Student: An arginine flanked by tyrosines stands out on the strands that form this site. The target is a bacterial SseB protein N-terminal domain-containing protein, and the binder is an antibody Fv.

Target sequence: MAAFIKQANTYFVALYPQSGGSGRINFYCADDYRLYVIFTEDAASSTNTFNAGTKTGVAYADIVHFPYYIDLARNEKPVNVTFNPDATPPRFVIHSNEPIGEGEM

Starting design: VH: QVHLEESGGGLVKPGGSLRLSCVASGFTFSEDDMSWIRQAPGKGLEWLSYILPFGISSSNADSMKGRFTISRDNARSSLYLQVHSLRVEDTAVYYCARGPMDFPNNTYFFDHWGQGTLVTVSS VL: QSALTQPPSASGTPGQRVTISCSGSSSNFGDQYVHWYQQLPGTAPKLLIYSDNKRPSGVPDRFSGSRSGTSASLAISGLRSEDEADYYCAANASEDDPFVFGTGTKVTVL

Predicted starting complex, target first:
Amino acid sequence: MAAFIKQANTYFVALYPQSGGSGRINFYCADDYRLYVIFTEDAASSTNTFNAGTKTGVAYADIVHFPYYIDLARNEKPVNVTFNPDATPPRFVIHSNEPIGEGEM
Amino acid sequence: QVHLEESGGGLVKPGGSLRLSCVASGFTFSEDDMSWIRQAPGKGLEWLSYILPFGISSSNADSMKGRFTISRDNARSSLYLQVHSLRVEDTAVYYCARGPMDFPNNTYFFDHWGQGTLVTVSS
Amino acid sequence: QSALTQPPSASGTPGQRVTISCSGSSSNFGDQYVHWYQQLPGTAPKLLIYSDNKRPSGVPDRFSGSRSGTSASLAISGLRSEDEADYYCAANASEDDPFVFGTGTKVTVL
Repeated sequence: MAAFIKQANTYFVALYPQSGGSGRINFYCADDYRLYVIFTEDAASSTNTFNAGTKTGVAYADIVHFPYYIDLARNEKPVNVTFNPDATPPRFVIHSNEPIGEGEM
Repeated sequence: QVHLEESGGGLVKPGGSLRLSCVASGFTFSEDDMSWIRQAPGKGLEWLSYILPFGISSSNADSMKGRFTISRDNARSSLYLQVHSLRVEDTAVYYCARGPMDFPNNTYFFDHWGQGTLVTVSS
Repeated sequence: QSALTQPPSASGTPGQRVTISCSGSSSNFGDQYVHWYQQLPGTAPKLLIYSDNKRPSGVPDRFSGSRSGTSASLAISGLRSEDEADYYCAANASEDDPFVFGTGTKVTVL
């Protein structure tokens, strides 16, 4: 299955202030796809997964990068998610609607 | 404590419609997936529909598409199922359920259920 | 059409161990985690086991789950009369049926 792009229609942000802090951003995408990004202090000990039955991706990121994800989500309209479920492990990219164009930047 | 309470069941004629409700308490309702599941008398459990947090998107079982509409009102901590074109075989107890995620295993399960509301479809 | 298969019944005497199998009818169910629900007579289902073998708070440790390939199993050790109930497995199956239940097993305590 080739990689595919789904526009994120909206997102949800949760911050958990106890025990050193953690967070989650849920990207709710077209065609019932969703990506949960789990922010922890030890993201490298976890692996990405994709469940085709529920069209749900789970990815892990370091909590120190949380503000960059928030900045992208708040400032880019619309945000897209590229899903690559056949990568090992599954791979996801959260990106702007239009790639920075060749020859324009 | 998490509590879910269904209502809106009753006797209805074939072809009729009902609106089922589920009131939630004891958790942040808007943040969780919610589902409707039914059980015909003497039969097993059948998942019907889910709705994502915040009511952004929903999905129905294939057999229910076009007849059932799930919705939520997060301000009232309430989940709804609008059922149309009811048939005798839709007679069942209808449950609402909370469906959290086990993130490491990427799997959804139903950790709390309401008591159910009975829908009887009869001439 | 992709219900999970369970035996229709199982029985034991108090103190015995009872096992209930749950198997997928296709490869789409083979990689999915299995959950178990208990339904006492006249009541709503209750979560018993999730993610193959995890026990939620309040569920006695005499209930256990295990998984082998496309087959899952619920074991009840030290069977008690209050365990007389219907038991259902469940999984996230496919995009057409993202939540599928097993056919159910009635456990009778003799």

How do the two meet?

Tutor: Every structure and outcome here is computed, with no experimental measurement behind it. Numbering runs sequentially along each chain, not by an antibody scheme.

That arginine, target Arg34, forms a salt bridge with heavy Asp33 and touches heavy Leu52 and Tyr108. The CDR-H2 loop covers target Thr10, Phe12 and Tyr28. In CDR-H3, heavy Phe103 lies against target Arg24, Tyr36, Ile38 and Val58, while heavy Asn106 hydrogen-bonds to target Thr49, Asn51 and Thr56. The light chain meets target Asn51, Thr54 and Lys55. Each round is compared with the incumbent, the best design so far.

Student: What's the likely effect of heavy Ser57Gly?

Tutor: Likely no real change in binding, so the starting design stays. The serine, in CDR-H2, hydrogen-bonds to target Asp32, and glycine makes no lasting contact. That bond seems to be worth little, perhaps because water can replace it.

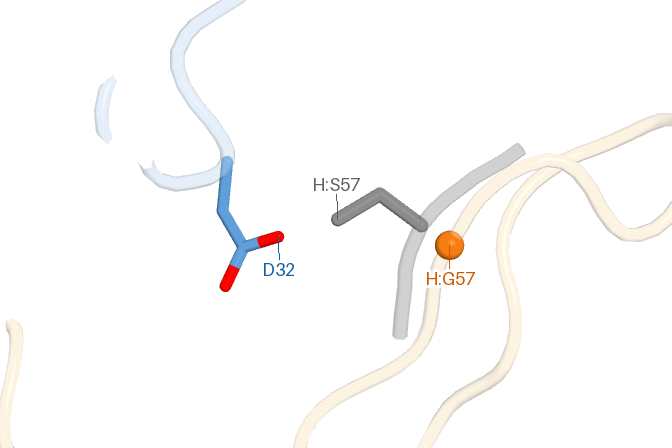
Heavy Ser57Gly beside target Asp32, with the old side chain in gray, the new in orange and the target in blue. Dashes in these pictures mark polar contacts in a single prediction; the text counts only contacts that most of the models share.

Student: Is the version with heavy Pro53Tyr, heavy Asn106Arg and light Glu95Tyr a better binder than the incumbent?

Tutor: No, it's predicted to be far poorer. In the incumbent, heavy Pro53 rests on target Tyr28, light Glu95 rests on target Lys55, and heavy Asn106 makes its hydrogen bonds. The variant cannot be placed reliably, so its contacts are unknown. Larger side chains may crowd the interface, but no single mutation can be blamed.

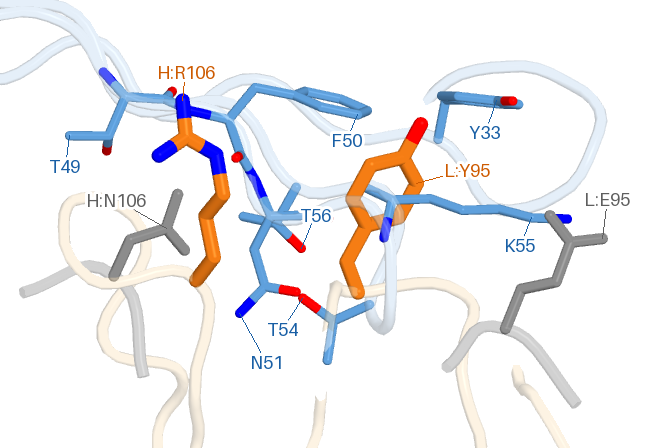
Heavy Asn106Arg and light Glu95Tyr, overlaid on the earlier pose near target Thr49, Asn51, Lys55 and Thr56.

Student: Does heavy Leu52Gln represent an improvement in binding?

Tutor: Yes, a predicted improvement, and it becomes the incumbent. Like leucine, glutamine lies against target Arg34, but its amide also hydrogen-bonds to the backbone of target Asp32. A polar tip plausibly suits this charged patch better than a hydrocarbon. Elsewhere, heavy Asn106 gains packing against target Thr49.

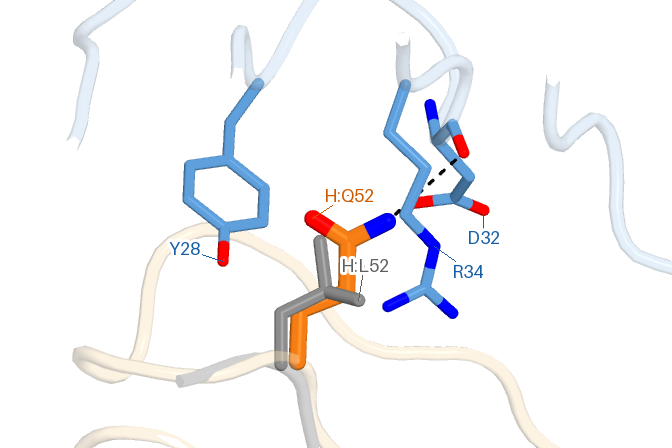
Heavy Leu52Gln with target Tyr28, Asp32 and Arg34.

Student: Is heavy Phe103Arg with heavy Tyr108Arg good or bad news for binding?

Tutor: Bad news: predicted binding suffers greatly. The pair removes the ring that sits on target Tyr36 and Ile38, along with the tyrosine that hydrogen-bonds to target Arg34, Tyr36 and Thr56. No dependable pose emerges. Positive charges near target Arg24 and Arg34 could add repulsion to the loss of aromatic packing.

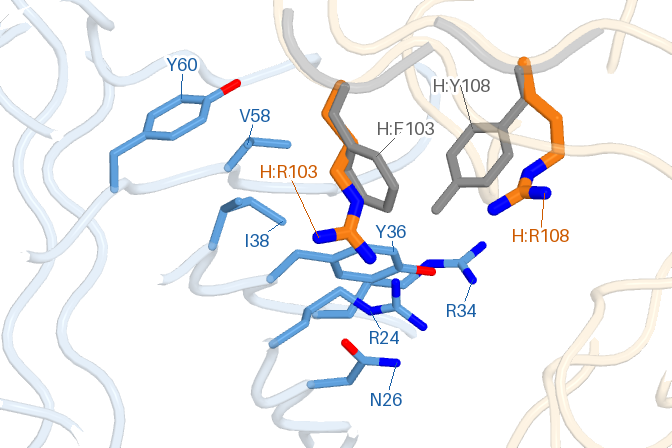
Heavy Phe103Arg and Tyr108Arg, overlaid on the earlier pose near target Arg24, Arg34, Tyr36 and Ile38.

Student: What is the expected affinity change for heavy Asn106Tyr?

Tutor: A large decrease is expected. Asparagine fits against target Thr49 and Val58, bonding to Thr49, to the backbone of target Thr56 and, through its own backbone, to target Asn51. With tyrosine, the binder's placement is uncertain. A bulky ring probably cannot reproduce the bonding of a compact amide.

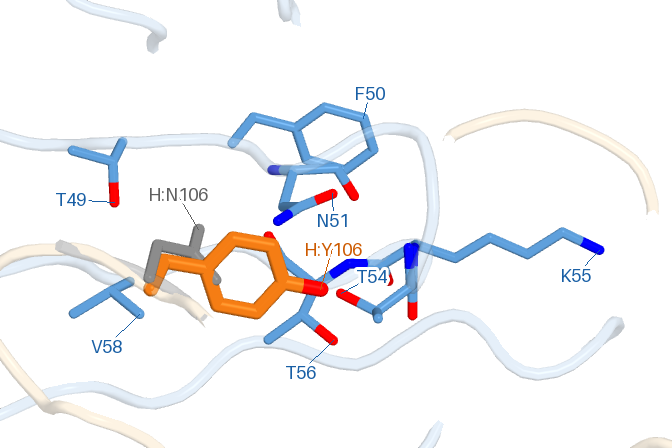
Heavy Asn106Tyr, overlaid on the earlier pose among target Thr49, Asn51, Thr56 and Val58.

Student: Do heavy Phe54Lys and Asn106Asp improve complementarity at the interface?

Tutor: No, modelled binding worsens sharply. Heavy Phe54 touches target Phe12 and Tyr28; lysine keeps Tyr28 but trades Phe12 for target Thr10, which heavy Ile56 stops touching. The aspartate keeps bonds to target Thr49 and Asn51 but loses the one to the backbone of target Thr56. Either the missing ring or the missing amide could be responsible, or both.

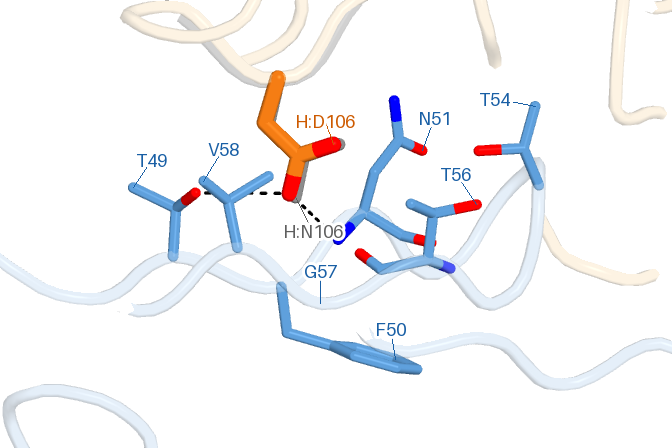
Heavy Asn106Asp with target Thr49, Asn51, Thr56 and Val58.

Student: What's the likely effect of heavy Asp33His, heavy Phe103Tyr and light Glu95Met?

Tutor: Likely a large loss in binding. Heavy Asp33 no longer offers a negative charge to target Arg34, the ring at heavy 103 gains a hydroxyl, and the acid beside target Lys55 disappears. Losing the salt bridge is a reasonable suspect, but the mutations come together and leave no trustworthy pose to inspect.

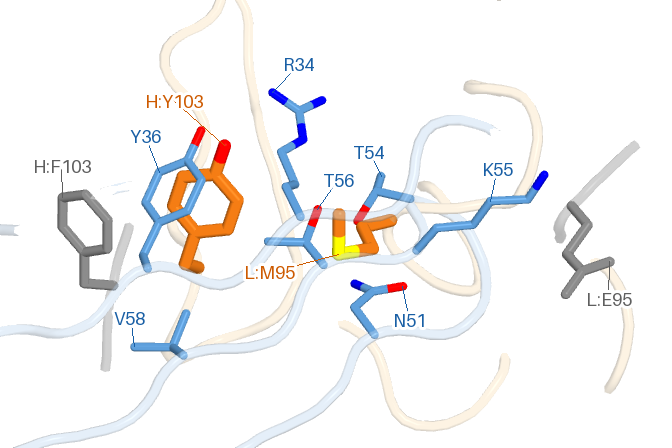
Heavy Phe103Tyr and light Glu95Met, overlaid on the earlier pose near target Arg34, Tyr36, Lys55 and Val58.

Student: Do heavy Glu31Met, Ser57Asn and Tyr108Asp make a better binder than the incumbent?

Tutor: No, a much poorer one by prediction. Beforehand, heavy Glu31 touches target Phe12, heavy Ser57 bonds to target Asp32, and heavy Tyr108 covers target Arg34, Thr54 and Thr56. Where the replacements sit is unresolved. A short, charged aspartate could leave the ring's space unfilled, though the other mutations may contribute.

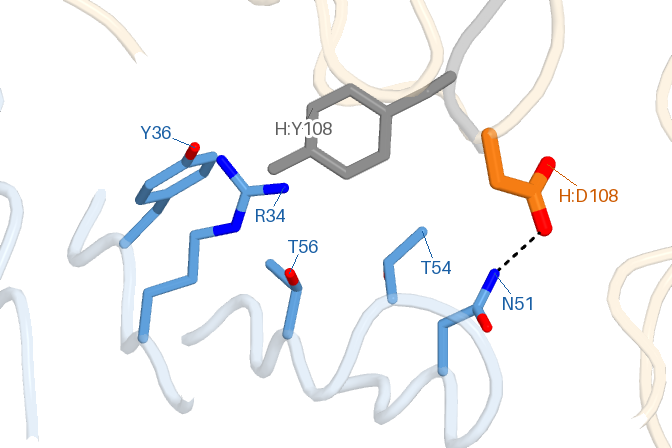
Heavy Tyr108Asp with target Arg34, Tyr36, Thr54 and Thr56.

Student: Does heavy Tyr108Phe with light Ala93Gly and Ser94Asp represent an improvement?

Tutor: Yes, computed binding improves, and all three carry forward. Phenylalanine keeps the packing on target Arg34, Thr54 and Thr56 without tyrosine's hydrogen bonds, so the hydroxyl appears dispensable in this combination.

In CDR-L3, light Gly93 grazes target Gly53, where alanine has no stable contact. Light Asp94 brushes that same glycine, as serine does, and also target Ala52. Heavy Met101 picks up target Val58. The credit cannot be divided among the mutations.

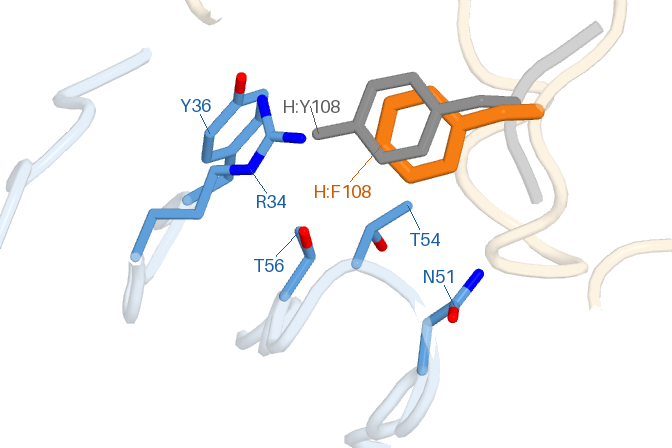
Heavy Tyr108Phe with target Arg34, Tyr36, Thr54 and Thr56.

Student: Is heavy Phe108Leu good or bad news for binding?

Tutor: The prediction is neutral, so phenylalanine stays. Leucine keeps target Thr54 but no longer reaches target Arg34 or Thr56, and heavy Met101 loses target Val58. Heavy Phe103 gains a backbone hydrogen bond to target Tyr60, which may compensate. Heavy 108 seems to need hydrophobic bulk more than an aromatic ring.

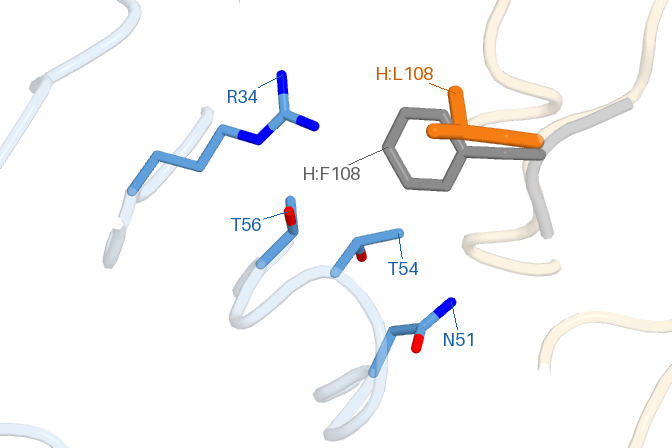
Heavy Phe108Leu with target Arg34, Asn51, Thr54 and Thr56.

Student: What is the expected affinity change for heavy Phe54Trp together with heavy Phe108Leu?

Tutor: None to speak of is expected, and the incumbent stands. Tryptophan touches target Phe12 and Tyr28 just as phenylalanine does, suggesting that either ring fits. Leucine repeats the previous round's contact changes. Light Glu95 also gains a salt bridge to target Lys55, without an evident net benefit.

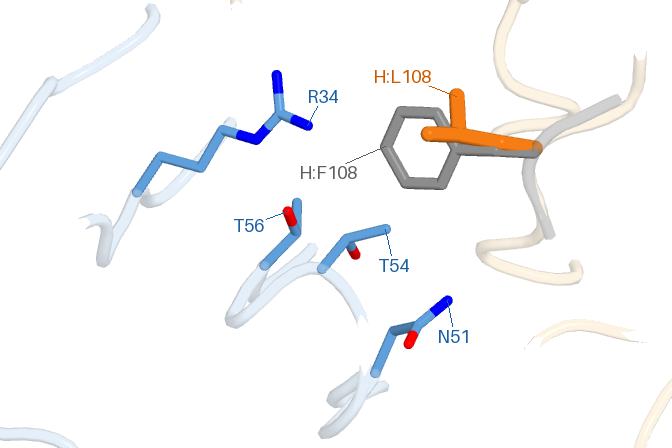
Heavy Phe108Leu in the double mutant, with target Arg34, Thr54 and Thr56.

Student: Do heavy Ser57Gly and Met101Leu improve complementarity?

Tutor: Yes, modelled binding improves, and both join the incumbent. Glycine gives up serine's bond to target Asp32 and only skims it, but the backbone of heavy Ser58 now bonds there. Leucine keeps methionine's contact with target Tyr36 while dropping target Thr56 and Val58. Light Glu95 forms the salt bridge with target Lys55.

Heavy Ser57Gly alone is neutral in the starting design, which hints at the leucine or a joint effect. The background has changed, however, and the contacts don't settle the cause.

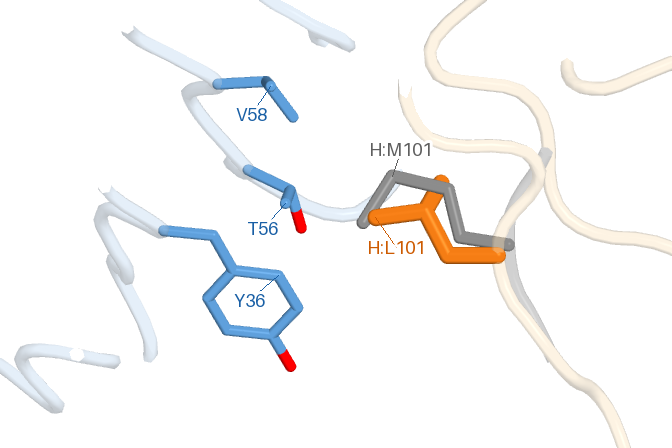
Heavy Met101Leu with target Tyr36, Thr56 and Val58.

Student: What's the likely effect of heavy Pro53Val and Phe103Leu?

Tutor: Likely a loss in binding. Valine keeps proline's contact with target Tyr28. Leucine touches target Ile38 and Val58 but misses target Arg24 and Tyr36, which the ring reaches. Heavy Glu31 also loses target Phe12, and heavy Ser58 loses its bond to target Asp32. A flat ring may suit that arginine and tyrosine better, or proline may hold CDR-H2 in shape.

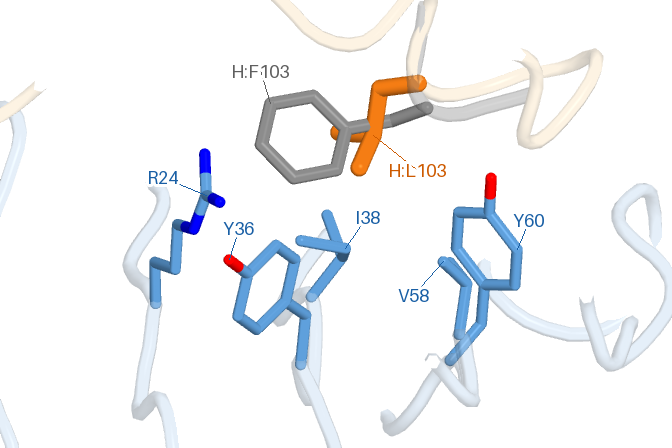
Heavy Phe103Leu with target Arg24, Tyr36, Ile38 and Val58.

Student: Is the heavy Leu101Trp version a better binder than the incumbent?

Tutor: No, it's predicted to be poorer. Tryptophan adds target Arg34, Thr54 and Thr56 to leucine's contact with target Tyr36. However, heavy Tyr50 comes away from target Thr54, and heavy Asn106 loses its packing on target Thr49 and its backbone bond to target Asn51. The big ring seems to gain contacts at its neighbours' expense.

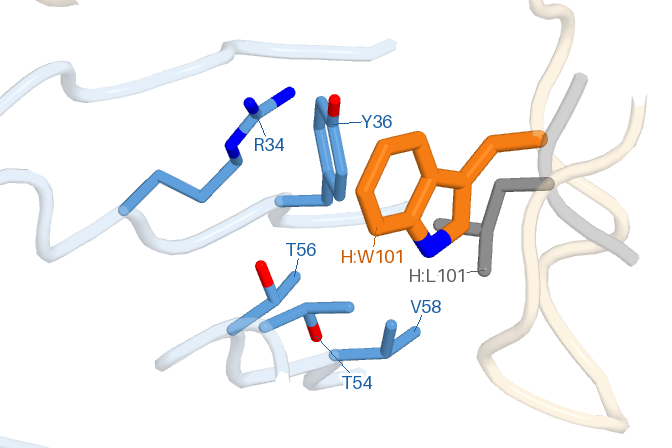
Heavy Leu101Trp with target Arg34, Tyr36, Thr54 and Thr56.

Student: Does heavy Asn106Asp alone represent an improvement in binding?

Tutor: No, a large predicted regression. Aspartate still bonds to target Thr49 and finds the backbone of target Asn51, but the original bonds to target Asn51 and Thr56 go. Heavy Tyr50 loses target Thr54, and light Gly93 loses a backbone bond to target Gly53.

Aspartate has nearly asparagine's shape, so the likely trouble is a charge in place of a hydrogen-bond donor. This mutation could also account for the earlier loss alongside heavy Phe54Lys, leaving the lysine's own effect unknown.

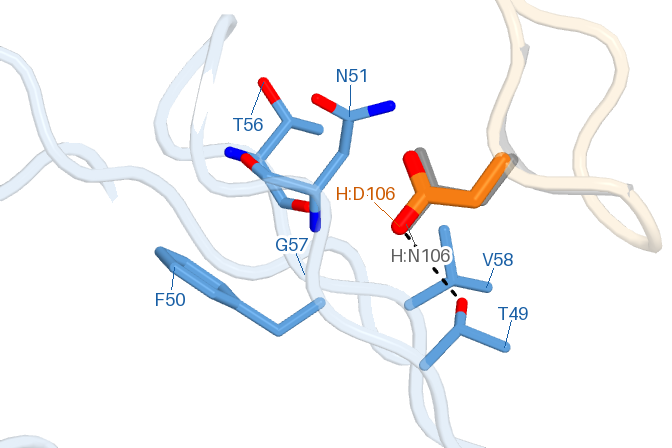
Heavy Asn106Asp with target Thr49, Phe50, Asn51 and Thr56.

Student: Is heavy Gly55Glu good or bad news for binding?

Tutor: Neither: predicted binding is about the same, and glycine stays. Neither residue holds a contact with the target, so this CDR-H2 position probably has room for a side chain but offers it no partner.

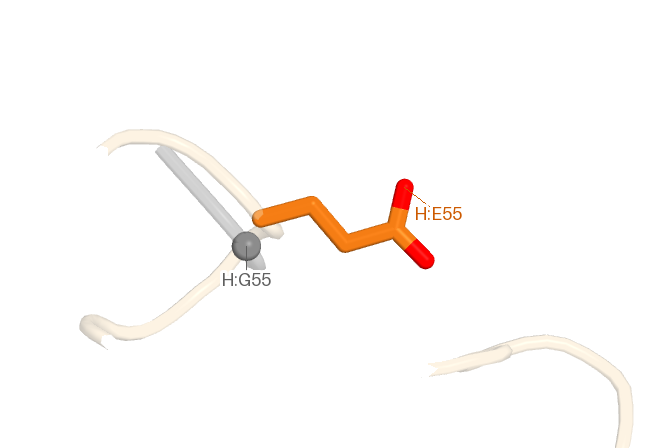
Heavy Gly55Glu, with no target residue near enough to be drawn.

Student: Which design comes out best overall?

Tutor: The one carrying heavy Leu52Gln, Ser57Gly, Met101Leu and Tyr108Phe, with light Ala93Gly and Ser94Asp. It is predicted to bind far better than the start, and its interface is modelled with confidence.

Final design: VH: QVHLEESGGGLVKPGGSLRLSCVASGFTFSEDDMSWIRQAPGKGLEWLSYIQPFGIGSSNADSMKGRFTISRDNARSSLYLQVHSLRVEDTAVYYCARGPLDFPNNTFFFDHWGQGTLVTVSS VL: QSALTQPPSASGTPGQRVTISCSGSSSNFGDQYVHWYQQLPGTAPKLLIYSDNKRPSGVPDRFSGSRSGTSASLAISGLRSEDEADYYCAANGDEDDPFVFGTGTKVTVL

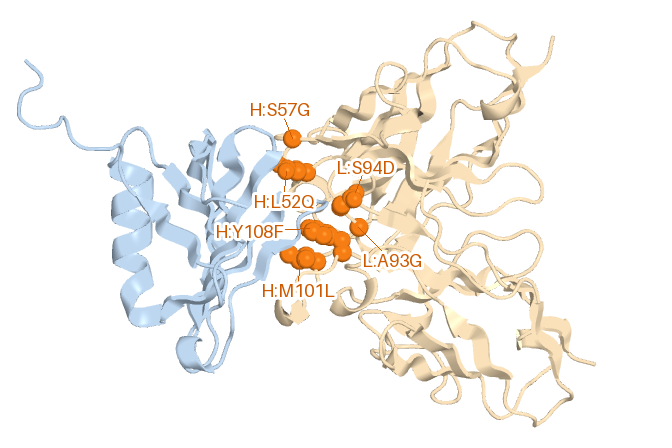
The final complex, with the target in pale blue, the binder in pale orange and the side chains that differ from the start as orange spheres.

Student: So what does this target want from a binder?

Tutor: Most clearly, the predictions favor asparagine at heavy 106, a small neutral amide among target Thr49, Asn51 and Thr56. They favor moderate hydrophobic bulk at heavy 101, with leucine on target Tyr36, and either phenylalanine or leucine at heavy 108 over target Thr54. Beside target Arg34, they prefer glutamine at heavy 52, which reaches the backbone of target Asp32.

Less directly, since the evidence comes from combined mutations, they favor keeping heavy Asp33 paired with target Arg34 and heavy Phe103 against target Arg24, Tyr36 and Ile38. Either phenylalanine or tryptophan appears to serve at heavy 54, over target Phe12 and Tyr28.

They argue against aspartate or a large side chain at heavy 106, tryptophan at heavy 101 and, more tentatively, charges at heavy 103 and 108. Extra contact seems a poor trade when it disturbs the bonds around heavy Asn106.